Researcher: The target is the bacterial HigA family addiction module antidote protein.

Target sequence: MGTMIRKPTHPGAIIRQDYMEPLSLTVTALAAHLGISRKHLSQVLHERASVTSGLALRLAKAFDTTPDLWLNLQRKRDLWEAERDTPGLENVEPLPGLQDIGKELR

Starting minibinder sequence: HSEEAIKKVFEVLIENAGEDLVAALKKVAEKIDEETLEALERFFPEFAEKLKSMPRSDEKWEEVRRLFREAFREFIRRRARRRR

Structure prediction before any mutation:
Amino acid sequence: MGTMIRKPTHPGAIIRQDYMEPLSLTVTALAAHLGISRKHLSQVLHERASVTSGLALRLAKAFDTTPDLWLNLQRKRDLWEAERDTPGLENVEPLPGLQDIGKELR
Amino acid sequence: HSEEAIKKVFEVLIENAGEDLVAALKKVAEKIDEETLEALERFFPEFAEKLKSMPRSDEKWEEVRRLFREAFREFIRRRARRRR
């Protein structure tokens, strides 16, 4: 994951732009259909909350997708942010010997 | 079935929509089977044509993105009508 990689799209943007807009769904209607609060859905749509496994399952049923679609979008976004926001990560090194063990066992 | 095959293609593209859509489009174009491509050509002919040509300029890539989004929106609308 190098620097300068484009910021991955949050699943909230996909929900808003690629599902709600074409289907003319309101936040109220979609939240009711998903069985979550309007506030919770709004937080996801504004990229303030993550798609959890539970929400991914609800979205998958509602939109006839895999749950992995939503989790993979969130995972990519989370890793991109964590790479820039994890103190001390640059100090973590491979365990001694692990990088050479595969060569010797072959 | 052609609808399920198109769905899988669109899900791969949407999963990569924000970080590397161009690379995802190229991989789909290289690996897409003939039946799925024919279905795309039938239902989304402009998108299928641009997927096959894979343009080089930024302006042409904006057109491919637009055509993908239009095709995806129509696919979603068609599926919603069928589920009623």

Modeller: All the structures and binding outcomes here are computational estimates, and none has been measured.

Researcher: Could A17L+R79S give the binder a tighter hold on the target?

Modeller: No, a looser hold is predicted, so the starting design remains the parent sequence. Binder R79, in helix 5, packs against target D64 and forms a salt bridge with it; serine does neither. Leucine at loop position 17 only grazes target T9 and I14, as alanine does. The lost charge pair may outweigh new contacts with target R6 and Q17.

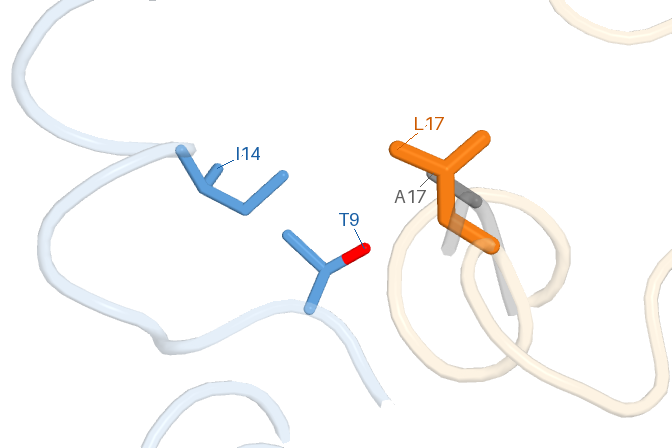
A17L beside target T9 and I14, with the old side chain gray, the new one orange and target residues blue. These views use one predicted model apiece and draw its polar contacts as dashes; the text goes by what most predictions agree on, which may be fewer bonds.

Researcher: Verdict on E19G+I76L?

Modeller: Strongly beneficial in the prediction, and this mutant becomes the parent sequence. Glycine gives up the binder loop's salt bridge to target K76, while L76 keeps target Y19 but loses L23. Elsewhere, binder E11 engages target T66 more fully. Both swapped positions lose contacts, so the size of the gain is largely unexplained.

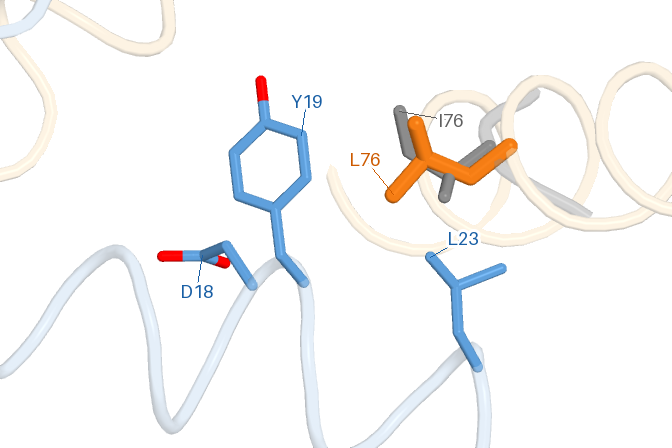
I76L with target D18, Y19 and L23.

Researcher: With I14V+E15L+F72M, would the binder hold on more firmly?

Modeller: No, it is expected to hold far less firmly. Binder V14 and M72 both lose their packing against target D18. L15 lies against target N72, L73 and K76, but cannot reproduce glutamate's hydrogen bond to N72 or salt bridge to K76. Any of these losses could matter.

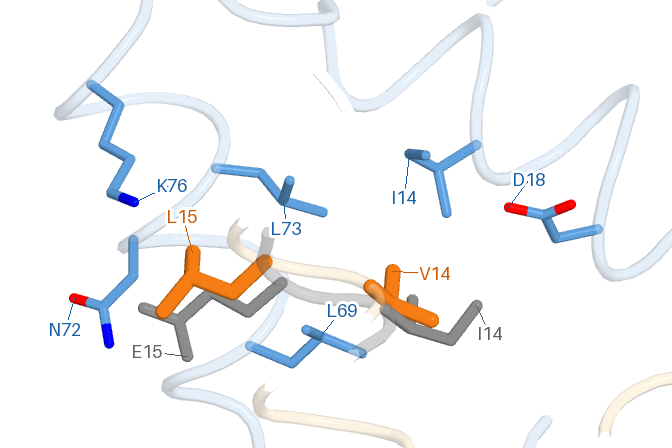
E15L and I14V among target I14, D18, L69, N72, L73 and K76.

Researcher: Is E15K+N16W+D33G an upgrade?

Modeller: No, a large predicted downgrade, with no reliable placement of the binder. Lysine puts a positive charge where binder E15 pairs with target K76, and tryptophan adds bulk next door, so repulsion and crowding are plausible. Binder D33 has no lasting target contact to lose.

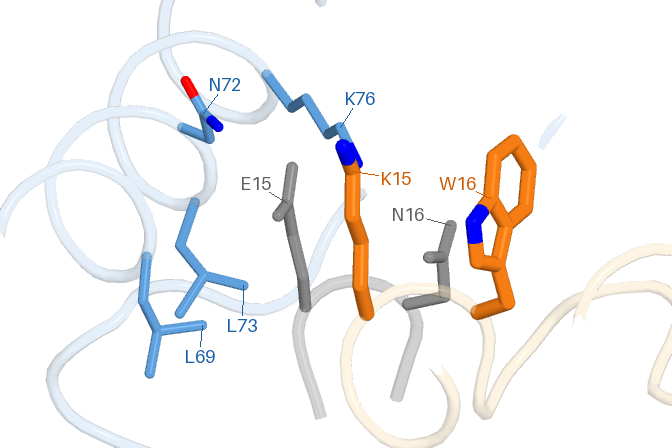
E15K and N16W laid onto the parent's pose, with target L69, N72, L73 and K76.

Researcher: Could K7R+I14L tighten the hold?

Modeller: No, the modelled hold is much looser. Binder R7 keeps the salt bridge to target D64 but loses lysine's packing there. L14 adds target Y19 to its neighbours, while binder E15 leaves target L69 and binder R77 loses a hydrogen bond to the target's P22 backbone. The effects of the two swaps cannot be separated.

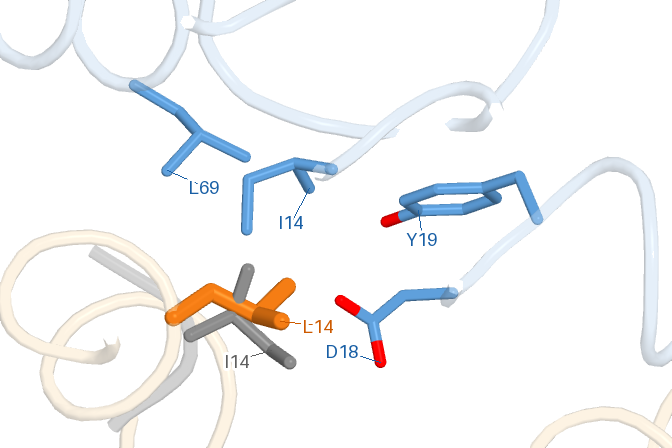
I14L with target I14, D18, Y19 and L69.

Researcher: What is the verdict on F72H+L76I?

Modeller: Beneficial, as computed, and both swaps enter the parent sequence. Histidine preserves a ring against target D18 and Y19 and adds a hydrogen bond to D18, which probably suits this partly polar patch. Restoring isoleucine at 76 recovers target L23, and binder A17 now meets target T9. Either swap, or both, may be responsible.

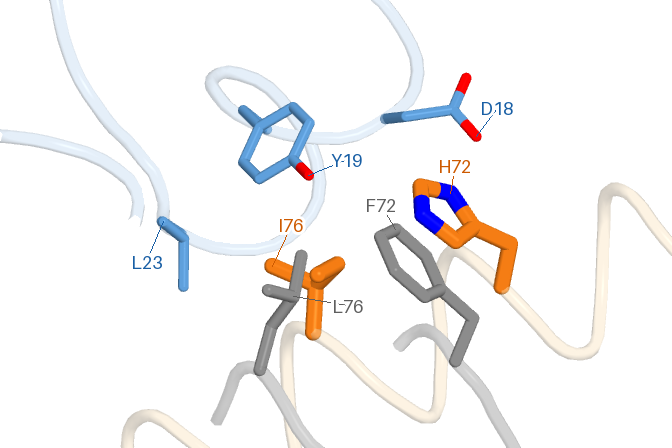
L76I and F72H beside target D18, Y19 and L23.

Researcher: Would the binder grip more firmly with I14E+E15R?

Modeller: No, far less firmly by prediction, and no dependable bound arrangement emerges. In the parent, binder I14 sits against the hydrophobic target residues I14 and L69, where burying a carboxylate is likely costly. Arginine also reverses the charge of binder E15, the hydrogen-bond partner of target N72.

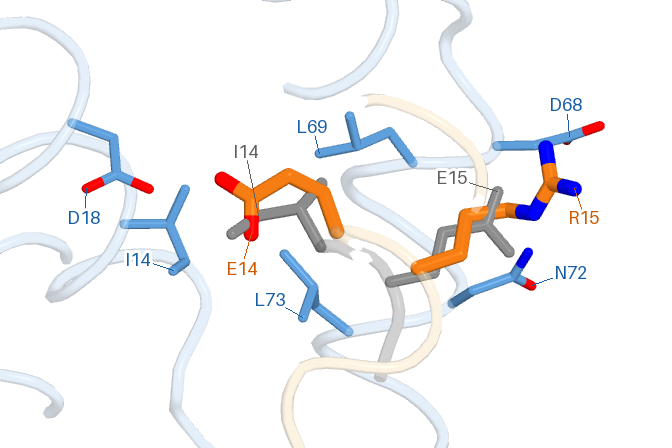
I14E and E15R with target I14, D18, D68, L69, N72 and L73.

Researcher: Does E11S+R65W count as an upgrade?

Modeller: No, it is modelled as a steep downgrade. Binder E11 hydrogen-bonds to target T66 and rests against T65 and L69; serine seems too short, and only brushes L69. W65 loses arginine's contact with target R6, and binder E15 separates from target N72. Removing the like-charge pairing at R6 apparently does not compensate.

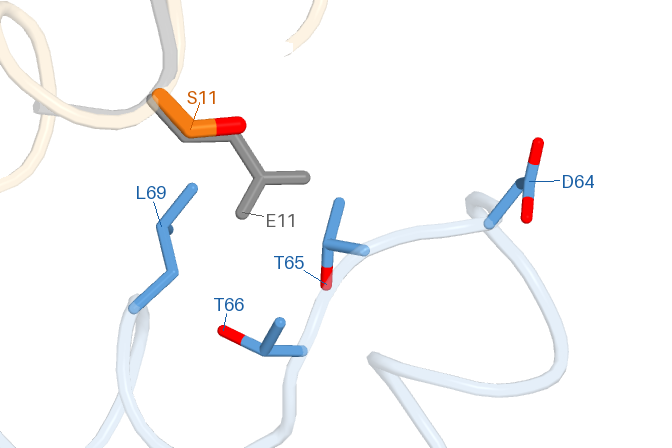
E11S near target D64, T65, T66 and L69.

Researcher: Could I14L+A17D+D20N give a tighter hold?

Modeller: Yes, a tighter hold is predicted, and this becomes the parent sequence. Binder D17 keeps alanine's packing and backbone hydrogen bond with target T9 and adds another hydrogen bond, as a carboxylate readily can. L14 still covers target I14 and L69, while N20 gives up a marginal contact with target K76. The new bond is a plausible contributor, though it is not tested alone.

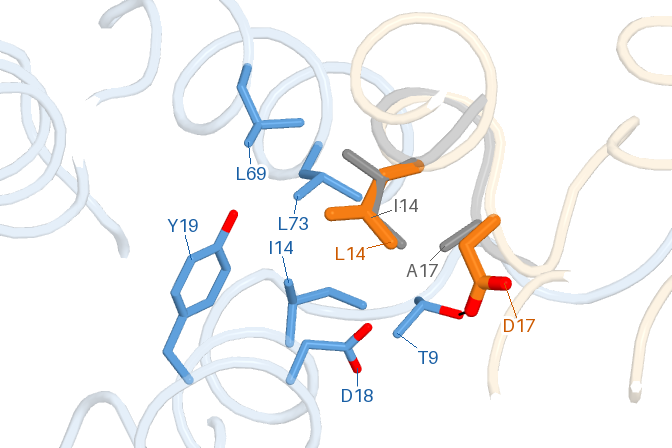
I14L and A17D with target T9, I14, D18, Y19, L69 and L73.

Researcher: Your verdict on E15T+H72N?

Modeller: Severely detrimental in the model. Binder T15 still touches target N72 and K76, but the hydrogen bonds to both disappear. Binder N72 keeps the hydrogen bond to target D18 while losing the ring's packing against D18 and Y19. This suggests that packing and hydrogen bonding are needed together.

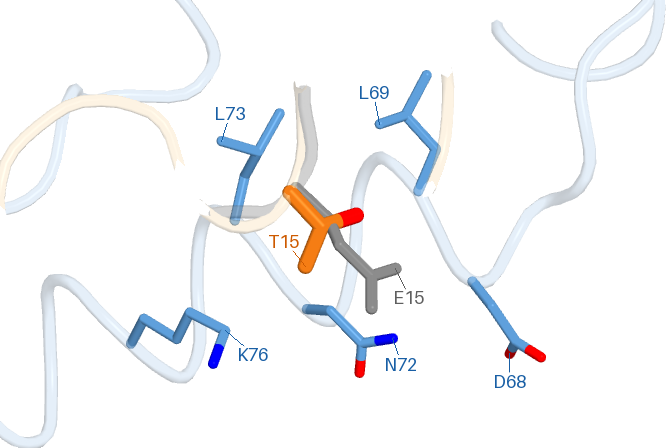
E15T beside target D68, L69, N72, L73 and K76.

Researcher: If the binder carried L14E+E15A+S57N, would it hold more firmly?

Modeller: No, the predicted hold is far weaker, and where the binder would sit is uncertain. Again a charge replaces the hydrophobic side chain facing target I14 and L69, and alanine cannot supply glutamate's hydrogen bond to target N72. Binder S57, in a loop without stable target contacts, is a less likely cause.

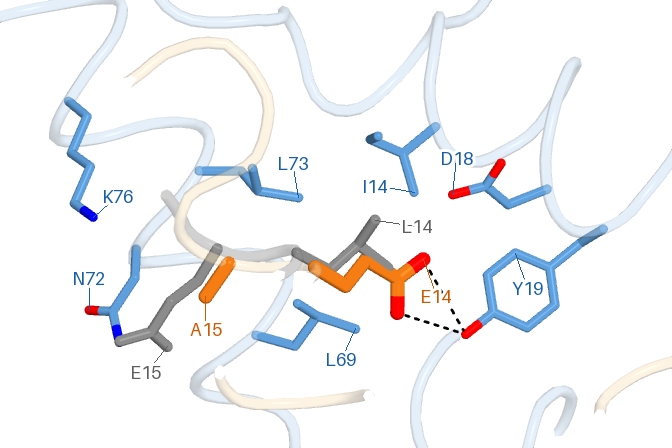
L14E and E15A among target I14, D18, Y19, L69, N72, L73 and K76.

Researcher: Is E62V+A80I an upgrade?

Modeller: No, more of a predicted sidegrade, so the parent sequence stays. Within helix 5, V62 forfeits a salt bridge to target R6, while I80 packs against target L23, which alanine hardly reaches. The effects may cancel, or both may be small.

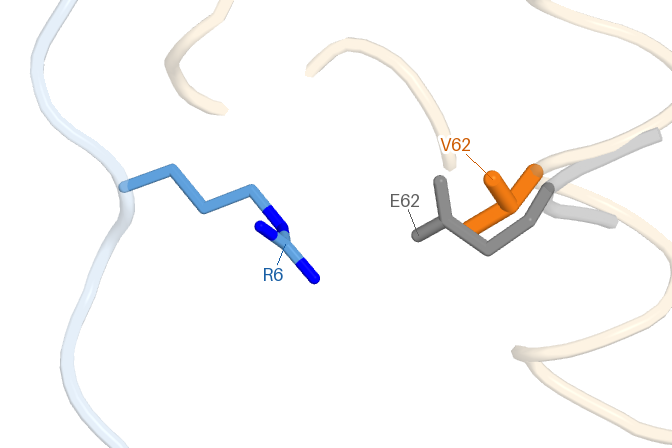
E62V with target R6.

Researcher: Might L14I+I76L strengthen the hold?

Modeller: No, the computed hold is looser. Binder position 14 keeps the same partners, but L76 retains only target Y19, losing P22 and L23. Binder E11 also loses its hydrogen bonds to target T66. I76L is part of an earlier gain alongside E19G, so any preference for isoleucine may depend on context.

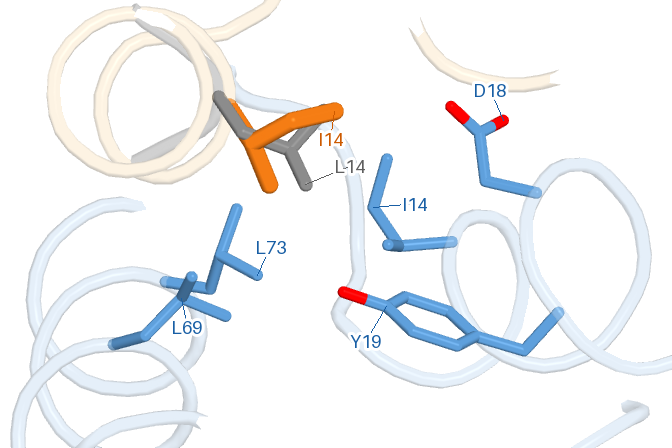
L14I near target I14, D18, Y19, L69 and L73.

Researcher: Verdict on K26I+R73Q?

Modeller: Detrimental, according to the prediction. Binder R73 stretches across target Q17, D18 and P22. The shorter glutamine keeps P22 and hydrogen-bonds to the Q17 backbone, but loses the remaining packing, which may be the cost. Binder position 26, in helix 2, has no persistent target contact either way, though an indirect effect is possible.

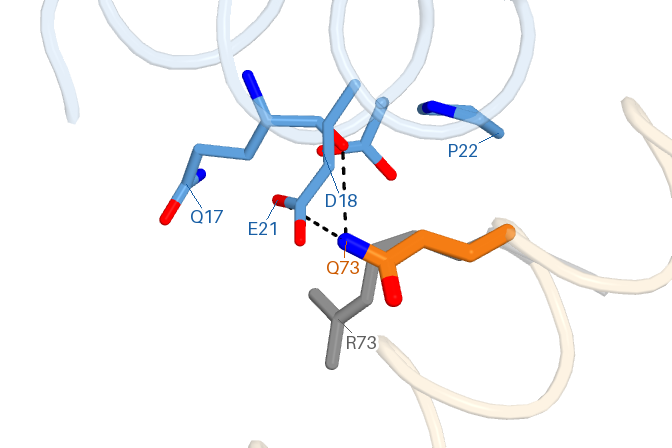
R73Q with target Q17, D18, E21 and P22.

Researcher: Would R65Y+R77I make the binder hold more firmly?

Modeller: No, much less firmly as modelled. Binder Y65 gains a hydrogen bond to target T9, and I77 touches target P22 as arginine does. However, binder helix 1 loses K7's packing with target D64, E11's bond to the target T66 backbone and L14's contact with target I14. The binder may shift toward the target's N-terminal loop at that helix's expense.

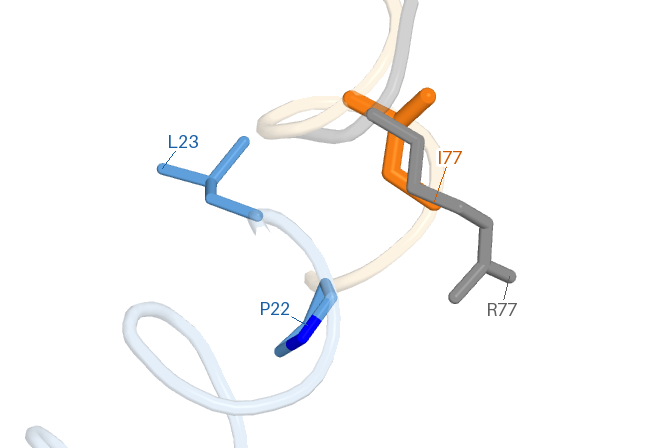
R77I beside target P22 and L23.

Researcher: Would K7D+N16D+E62D be an upgrade?

Modeller: No, a downgrade is predicted. Binder K7's salt bridge, hydrogen bond and packing with target D64 give way to a glancing contact between two acids. Binder D62 loses the salt bridge to target R6, perhaps for lack of reach. D16 trades a hydrogen bond with target K76 for a salt bridge, apparently too little to compensate.

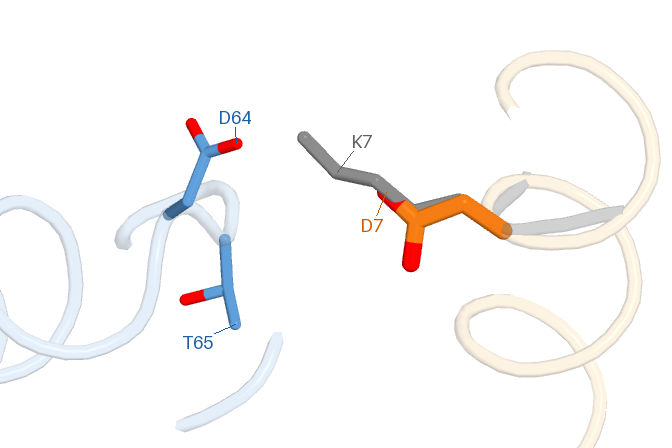
K7D with target D64 and T65.

Researcher: Which design comes out best overall?

Modeller: The one carrying I14L+A17D+E19G+D20N+F72H, with position 76 back at isoleucine. It has a confidently modelled interface and is predicted to bind far better than the starting design.

Final sequence: HSEEAIKKVFEVLLENDGGNLVAALKKVAEKIDEETLEALERFFPEFAEKLKSMPRSDEKWEEVRRLFREAHREFIRRRARRRR

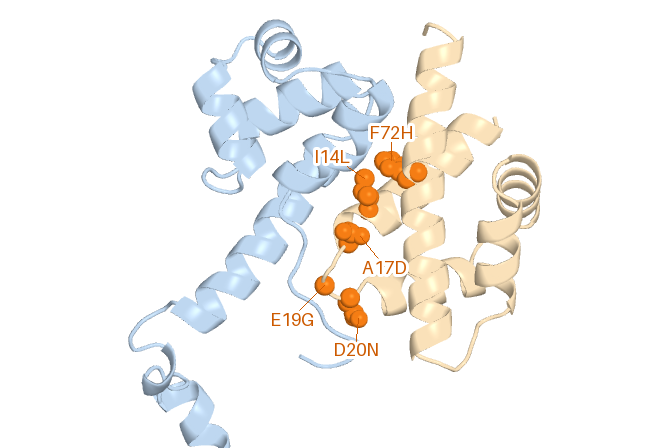
The whole final complex, with the target pale blue, the binder pale orange and side chains that differ from the start as orange spheres.

Researcher: What does this target want from a binder?

Modeller: The swaps come in groups, so individual preferences are inferences. On binder helix 1, the predictions favor lysine at 7 for target D64, glutamate at 11 for target T65 and T66, leucine or isoleucine at 14 against target I14 and L69, and glutamate at 15 for target N72 and K76. In the following loop, they favor aspartate at 17 bonding to target T9, and glycine at 19, whose backbone meets that of target R6.

On helix 5, they favor a ring that can hydrogen-bond at 72 for target D18 and Y19, and a branched hydrophobic side chain at 76, where isoleucine spans target Y19, P22 and L23. Arginine suits 73, along target Q17, D18 and P22, and also 79, opposite target D64.

The predictions argue against an acid at binder position 7 or 14, a short side chain at 11 and loss of the ring at 72. Every mutant that replaces binder E15 is predicted to bind far worse, so that glutamate is worth keeping.